Engineer: How does a nanobody grip a surface where greasy side chains sit among acidic and basic ones? The target is a DUF11 domain-containing protein from Balneolaceae.

Target sequence: MKHLFFLTVLLLSSAAVVTAQDAAVSSELKAYLITVDENGNENATEVTEVEPGQTIEYRLTYQNNLPEGISDLTPILPIPLEMIYQEGSADPEVSKVSLTQNEQDFQEIPITREVTLQNGEVEEQVVPASEYRRLQWVIPSLQSGESITLSARAKVIEN

Starting nanobody, numbered sequentially: QVQLQESGGGLVAAGGSLRLSCAASGNIPSFNEMGWYRQAPGKERELVASITEFGLAFYADSVKGRFTISRDNAKNTVYLAMASLKPEDTAVYYCAAEADDGDGEGPPDPRGYNYWGQGTQVTVSS

Structure prediction before any mutation:
């Protein structure tokens, strides 16, 4: 018996080749400076840096790259530390927000809390938008190949 | 445990340039925001620049046009390119970061960075 090479056809399922693959659901966040000209017309300019007192519109785009539809997409927009959410500016209307100190606890707006006044009375007060840290939407469905753009405005804090 | 480590500080002549880096190590969360603070002798710590995970930058008026912040999210690293340095830029520069649900007790305020570096000295000679 001389050197008998058994040619074994080994089908290696090579999972080692990592192809660059588009995300199943891709997202993009862009920031736009909102200015008002002397005629009262708004202009939006994409920016990468901001200054105190500026109004910024965030535009968040989701695209479904799956061959099937998705349901109950829950986009989240974090509000930067240097900014305050402009109440009522979200389009579509925001479903829930989370607050400073409880950023994972999303609640429907308006949020209220009890405050004990100096005279001992308890008052229910509306939590101001300056305490909002994250915005959350619920998008019921996004079909295969569709995209949606969400927007909200925030103002850079003055010193 | 997370550690932020600054590097790139030193002595430079007025009008010169430096580049600071800050890298995170340990069990690193996703940082929503990273930034640089500085503290000069006898002064309070002040914001120099910050940047969101999507690249939106904020600058103190005193450094605008001279300093540029950037970050590499894949490396959890933030950079500060400092140009046209002035003697009044002399300070200890601290890296800071903010993440949701950090394990530490953060200060109860809406602008609380909850991770801090040790600081790096920048000295600008006249």
């Amino acid at each position: 018996m001389k050197h008998l090479f058994f040619l074994t056809v080994l089908l290696l399922s090579s999972a080692a080749v990592v192809t660059a693959q588009d995300a199943a659901v891709s997202s993009e966040l862009k920031a736009y400076l909102i200015t008002v000209d002397e005629n009262g017309n708004e202009n939006a300019t994409e920016v990468t840096e901001v200054e105190p007192g500026q109004t910024i519109e965030y535009r968040l785009t989701y695209q479904n790259n799956l061959p099937e539809g998705i349901s109950d997409l829950t986009p989240i927009l974090p509000i930067p530390l240097e900014m305050i959410y402009q109440e009522g500016s979200a389009d579509p209307e925001v479903s829930k927000v989370s607050l400073t100190q409880n950023e994972q606890d999303f609640q429907e707006i308006p949020i209220t809390r009890e405050v004990t006044l100096q005279n001992g009375e308890v008052e229910e007060q509306v939590v101001p938008a300056s305490e909002y840290r994250r915005l959350q939407w619920v998008i019921p469905s996004l079909q295969s190949g569709e995209s949606i753009t969400l927007s909200a405005r925030a103002k850079v804090i003055e010193n | 445990q997370v550690q932020l480590q600054e590097s790139g500080g030193g002595l430079v002549a007025a009008g010169g340039s430096l580049r600071l880096s800050c890298a995170a190590s340990g069990n690193i969360p996703s940082f929503n925001e990273m930034g640089w603070y500085r503290q000069a002798p006898g002064k309070e710590r002040e914001l120099v620049a910050s940047i969101t995970e999507f690249g939106l930058a904020f600058y103190a008026d005193s450094v605008k046009g001279r300093f540029t912040i950037s970050r590499d999210n894949a490396k959890n690293t933030v950079y500060l390119a400092m140009a046209s340095l002035k003697p009044e830029d002399t300070a200890v520069y601290y890296c800071a970061a903010e993440a949701d649900d950090g394990d530490g007790e953060g200060p109860p305020d809406p602008r609380g960075y909850n991770y801090w570096g040790q600081g790096t000295q920048v000295t600008v000679s006249s």

Analyst: It has to cover the hydrophobic parts while accommodating the charges. All structures and outcomes here are computed at the interface, not measured. Each trial is compared with the reference, the best design so far.

Engineer: Does L56R, in CDR2, compromise binding?

Analyst: Yes, severely, in the prediction. L56 rests against target V47, T48, E49, V50 and Y58, whereas the variant cannot be placed reliably. This largely hydrophobic patch probably cannot accommodate a charge.

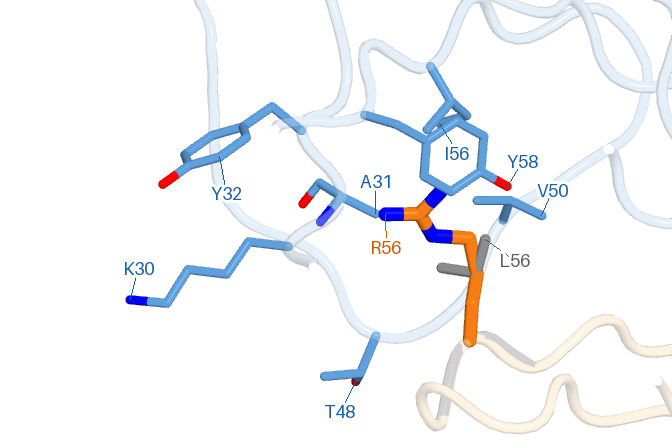
L56R overlaid on the earlier pose near target V50 and Y58, with the old side chain gray, the new orange and target residues blue. In every panel, a dashed line is a polar contact in that particular model; the text follows the consensus of the predictions, so the two can differ.

Engineer: After E33R in CDR1 and F54A in CDR2, how well does it bind?

Analyst: Far less well, the prediction says, and with no trustworthy pose. In the reference, E33 hydrogen-bonds to the backbone of target L81 and F54 touches target L29. Losing either could matter.

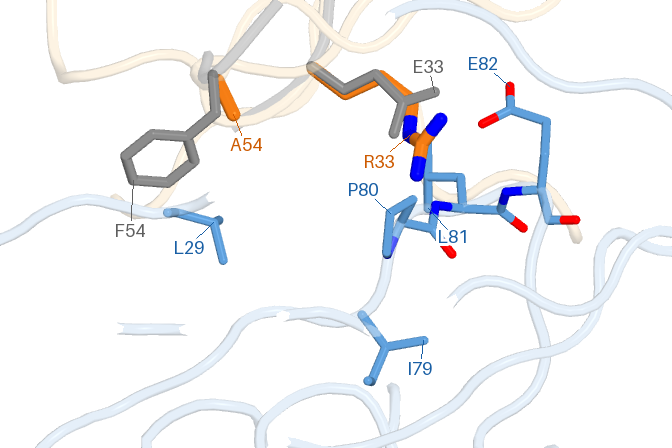
E33R and F54A overlaid on the earlier pose near target L29, L81 and E82.

Engineer: Does G55L in CDR2 with E98S in CDR3 bind less or more tightly?

Analyst: Less tightly, by prediction. Position 55 only grazes target T48 either way. Serine gives up E98's salt bridge to target R133 and most of its contact with L81, and the pose shifts. That may explain the loss, though neither swap is isolated.

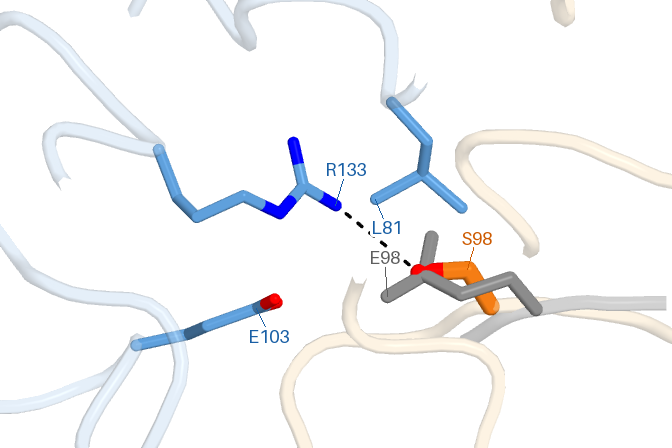
E98S near target L81, E103 and R133.

Engineer: Is the CDR2 variant A57L a stronger binder?

Analyst: No, it is predicted to bind about as well. Position 57 keeps its backbone hydrogen bonds to target T48 and V50. Leucine adds contact with target E49, but neighbouring L56 loses some packing. A57 stays.

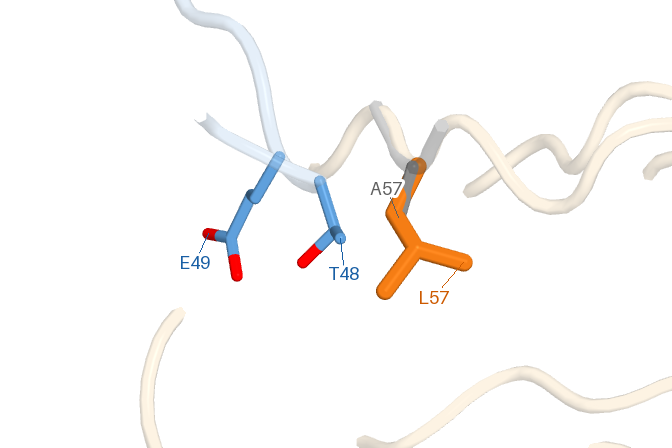
A57L near target T48 and E49.

Engineer: Does N32A in CDR1 with G55P compromise binding?

Analyst: Yes, in the model. Before and after, these positions merely brush target R134 and T48, respectively, so contacts explain little. The pose moves, and proline may distort CDR2.

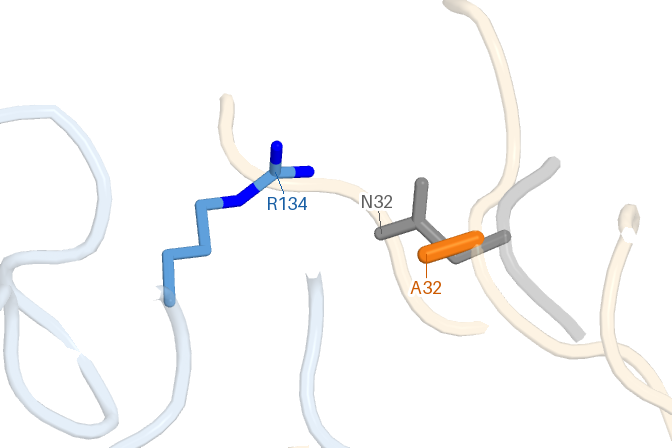
N32A near target R134.

Engineer: After G106P, in CDR3, how does it fare?

Analyst: It is predicted to bind better than before. Glycine has no lasting contact and proline just reaches target Q101, so the benefit may come from stiffening a flexible loop. This becomes the reference.

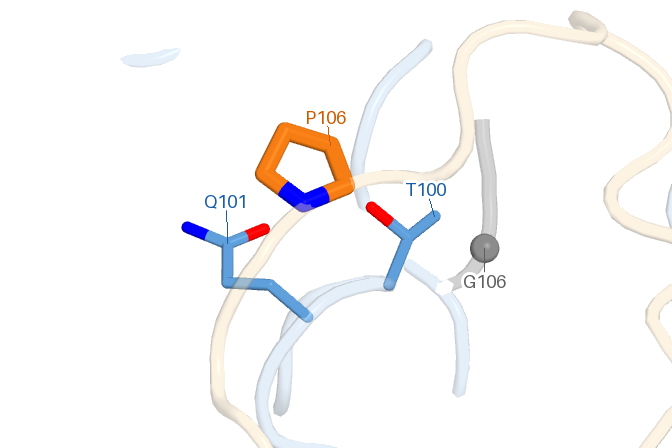
G106P near target T100 and Q101, with the old binder overlaid on the new pose.

Engineer: Does G112E, also in CDR3, loosen or tighten binding?

Analyst: It is predicted to loosen it. Neither residue touches the target consistently, so contacts offer no explanation.

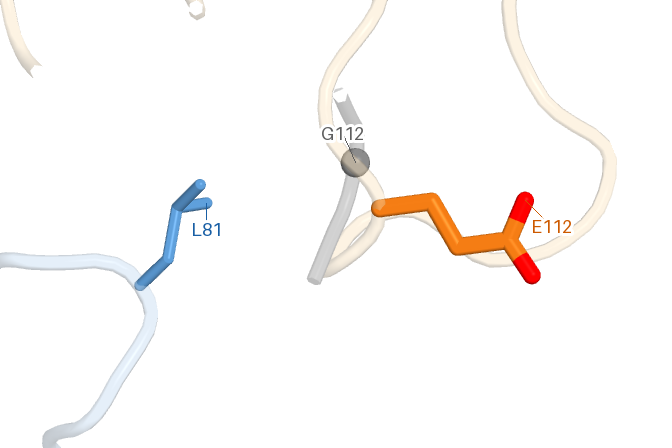
G112E near target L81.

Engineer: Is the CDR2 variant T52I stronger?

Analyst: No, it is modelled as weaker. Both residues lie against target P80, but the pose shifts and, despite new contacts elsewhere, binder D100 loses a hydrogen bond to target E103's backbone. Isoleucine may be too bulky here.

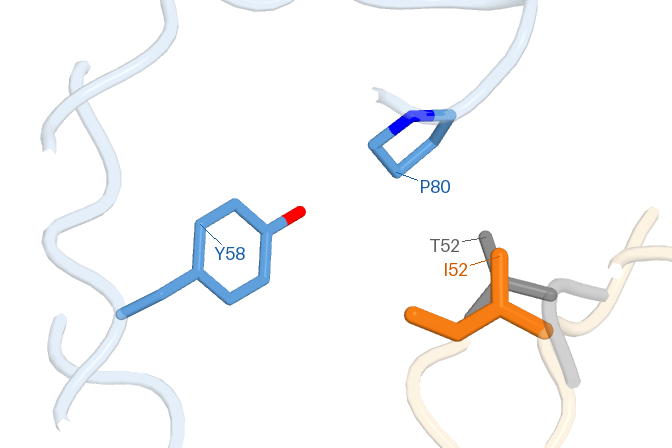
T52I near target Y58 and P80.

Engineer: Does G102P with G112E, both in CDR3, compromise binding?

Analyst: No, it is a predicted improvement. Position 112 still has no steady partner, while proline now skims target Q101 and N102. Binder D100 gains a hydrogen bond to target N102, and binder G104 to target Q101. Since G112E alone hurts the same reference, the proline seems responsible, perhaps by ordering the loop. Both swaps carry forward.

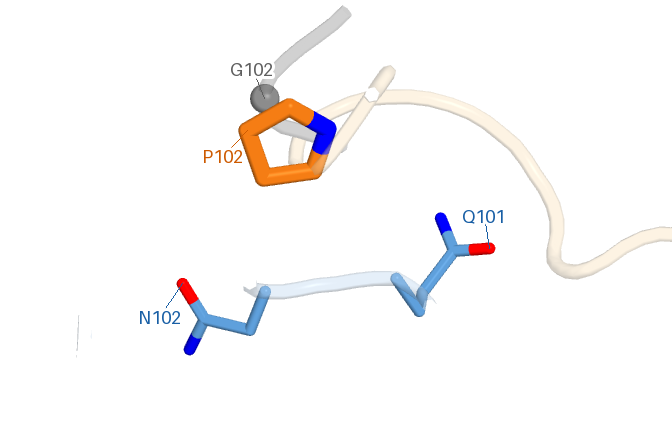
G102P near target Q101 and N102.

Engineer: After Y113P, in CDR3, how well does it bind?

Analyst: It is expected to bind better than before. Proline keeps tyrosine's contact with target L81, and the pose shifts. Binder N32 trades hydrogen bonds for packing on target P78, binder L47 reaches target E82, and binder L56 reaches target A31. The smaller, rigid residue may let the nanobody sit better. This is the new reference.

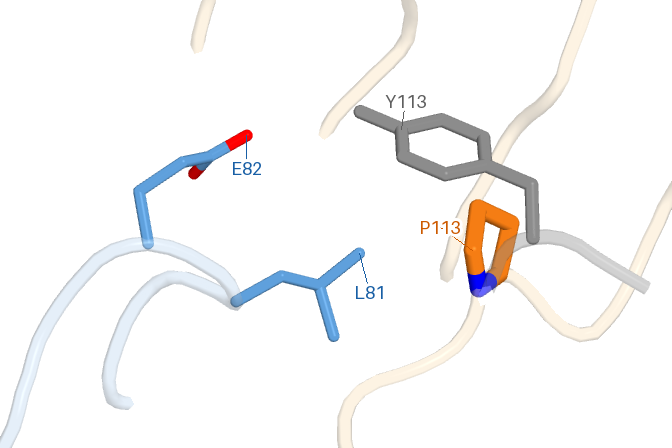
Y113P near target L81 and E82.

Engineer: Does E33H with D100S, in CDR3, bind less or more tightly?

Analyst: Less tightly, as computed. Histidine hydrogen-bonds to target E82, removing a like-charge pairing, but loses the bond to target L81's backbone. Serine exchanges D100's salt bridge with target R134 for a hydrogen bond to Q101's backbone. Either trade could be the cost.

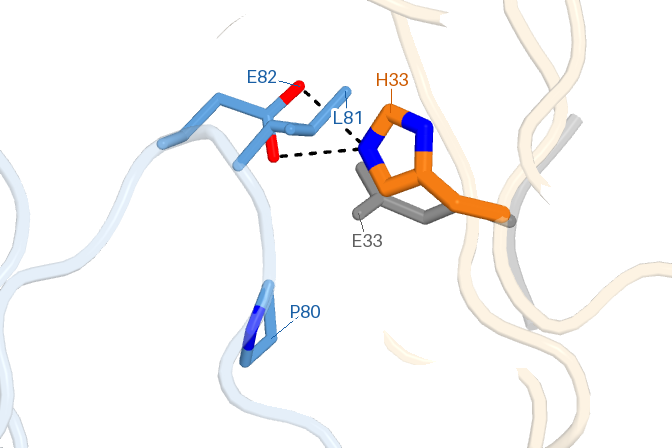
E33H near target P80, L81 and E82.

Engineer: Is the CDR3 variant A99D stronger?

Analyst: No, it is predicted to be weaker. Position 99 has only glancing contacts either way, but binder D101 loses its backbone pairing with target Q101, and binder P106 leaves target T100. Another acid in this acidic stretch may unsettle the loop.

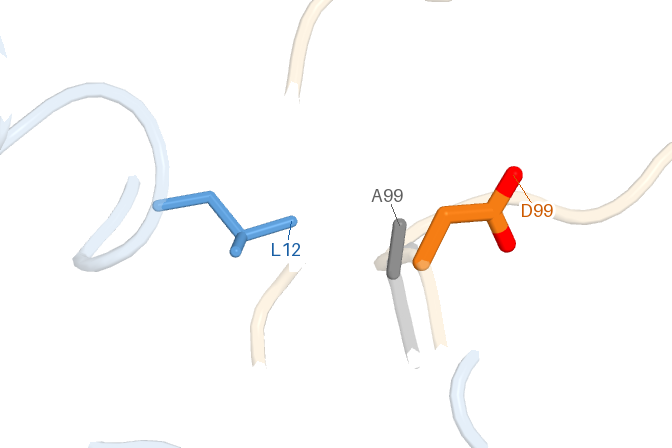
A99D near target L12.

Engineer: Does Y59F, in CDR2, compromise binding?

Analyst: No, it matches the reference in the prediction. Either ring lies against target E49, so the hydroxyl seems dispensable. Y59 stays.

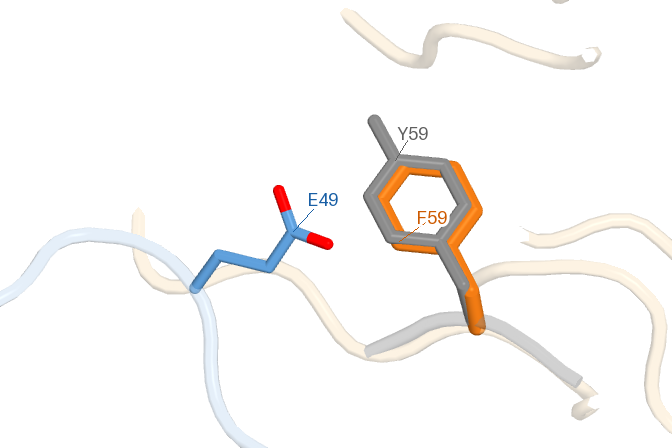
Y59F near target E49.

Engineer: After E98D, how does it bind?

Analyst: It is predicted to do about as well as before. The shorter acid keeps the contact with target L81 and the salt bridge, which in this reference goes to R134. It also hydrogen-bonds to target Q101. Charge seems more important than length, and E98 stays.

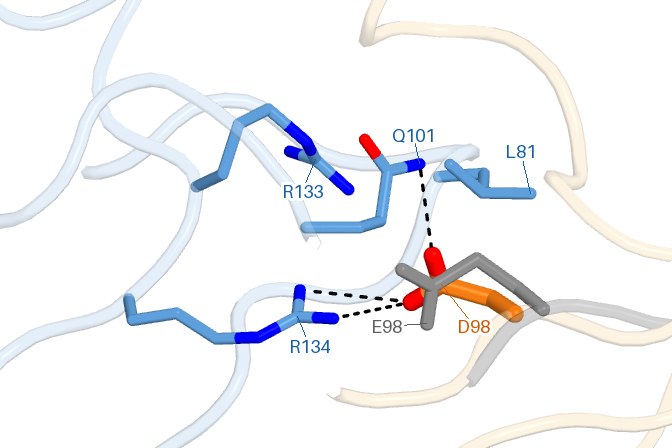
E98D near target L81, Q101, R133 and R134.

Engineer: Does E98K with D101V, both in CDR3, loosen or tighten binding?

Analyst: The model has it looser. Lysine forms its salt bridge with target E103 instead of R134, valine loses D101's backbone pairing with target Q101, and the pose shifts. This fits a preference for an acid at 98, but the swaps cannot be separated.

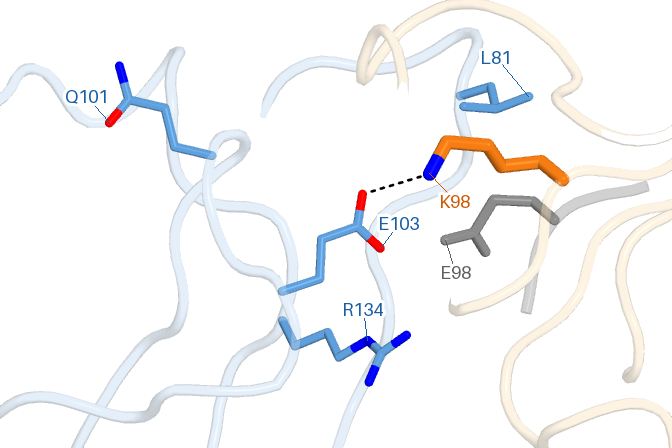
E98K near target L81, Q101, E103 and R134.

Engineer: Is the P106L variant stronger?

Analyst: No, predicted binding is about the same. Leucine keeps the contact with target T100 and adds N102. Extra packing may offset lost stiffness, or stiffness here may matter little in this reference. P106 stays.

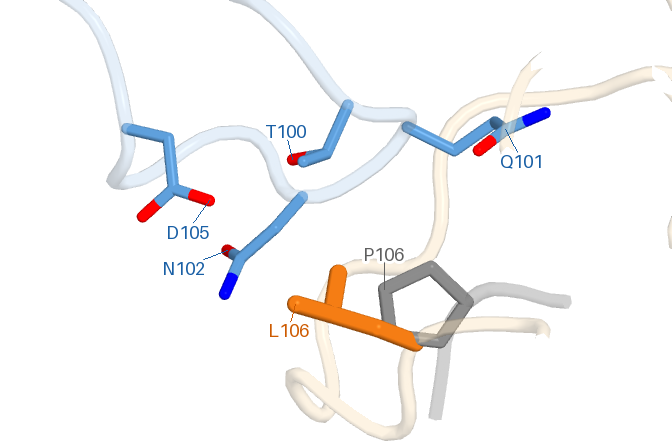
P106L near target T100, Q101 and N102.

Engineer: Does S30R, in CDR1, compromise binding?

Analyst: No, it is computed to be level. Neither residue engages the target steadily, and S30 stays.

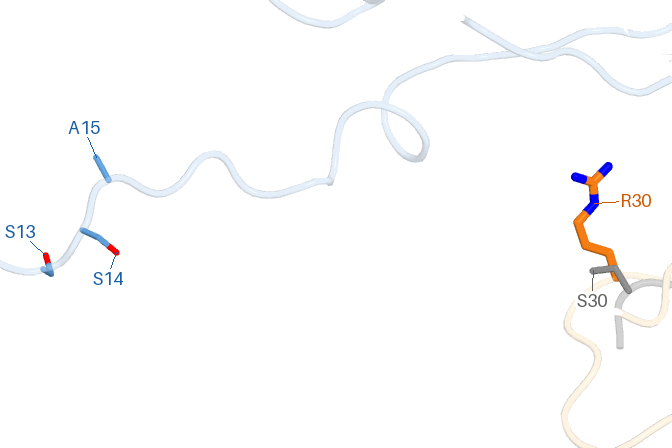
S30R near target S13, S14 and A15.

Engineer: Which design is best overall?

Analyst: The one carrying G102P, G106P, G112E and Y113P. It is predicted to bind far better than the start, with a confidently modelled interface.

Final sequence: QVQLQESGGGLVAAGGSLRLSCAASGNIPSFNEMGWYRQAPGKERELVASITEFGLAFYADSVKGRFTISRDNAKNTVYLAMASLKPEDTAVYYCAAEADDPDGEPPPDPREPNYWGQGTQVTVSS

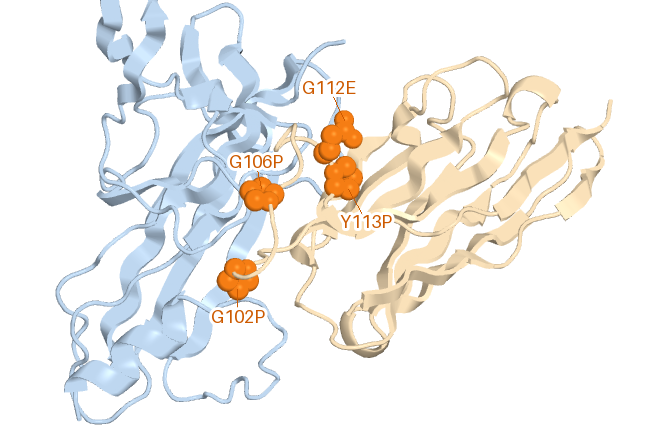
The final complex, with the target pale blue, the binder pale orange and changed side chains as orange spheres.

Engineer: What does this target want from a binder?

Analyst: The predictions favor a hydrophobic residue at binder 56 against target V47, V50 and Y58, beside backbone pairing from 57. The best design also keeps F54 on target L29, F58 on P80 and M83, a compact T52 on P80, and E33 bonded to L81's backbone. Acids at binder 98 and 100 suit target R134, although their partnered swaps leave each one's importance uncertain. CDR3 fares best with prolines at 102 and 113, and proline or leucine at 106, lying along target T100 to N102 and against L81.

The predictions disfavor arginine at 56, extra bulk at 52 and an acid at 99. Replacing G55, or removing the acids at 33, 98 or 100, also looks risky, though that evidence comes only from paired swaps.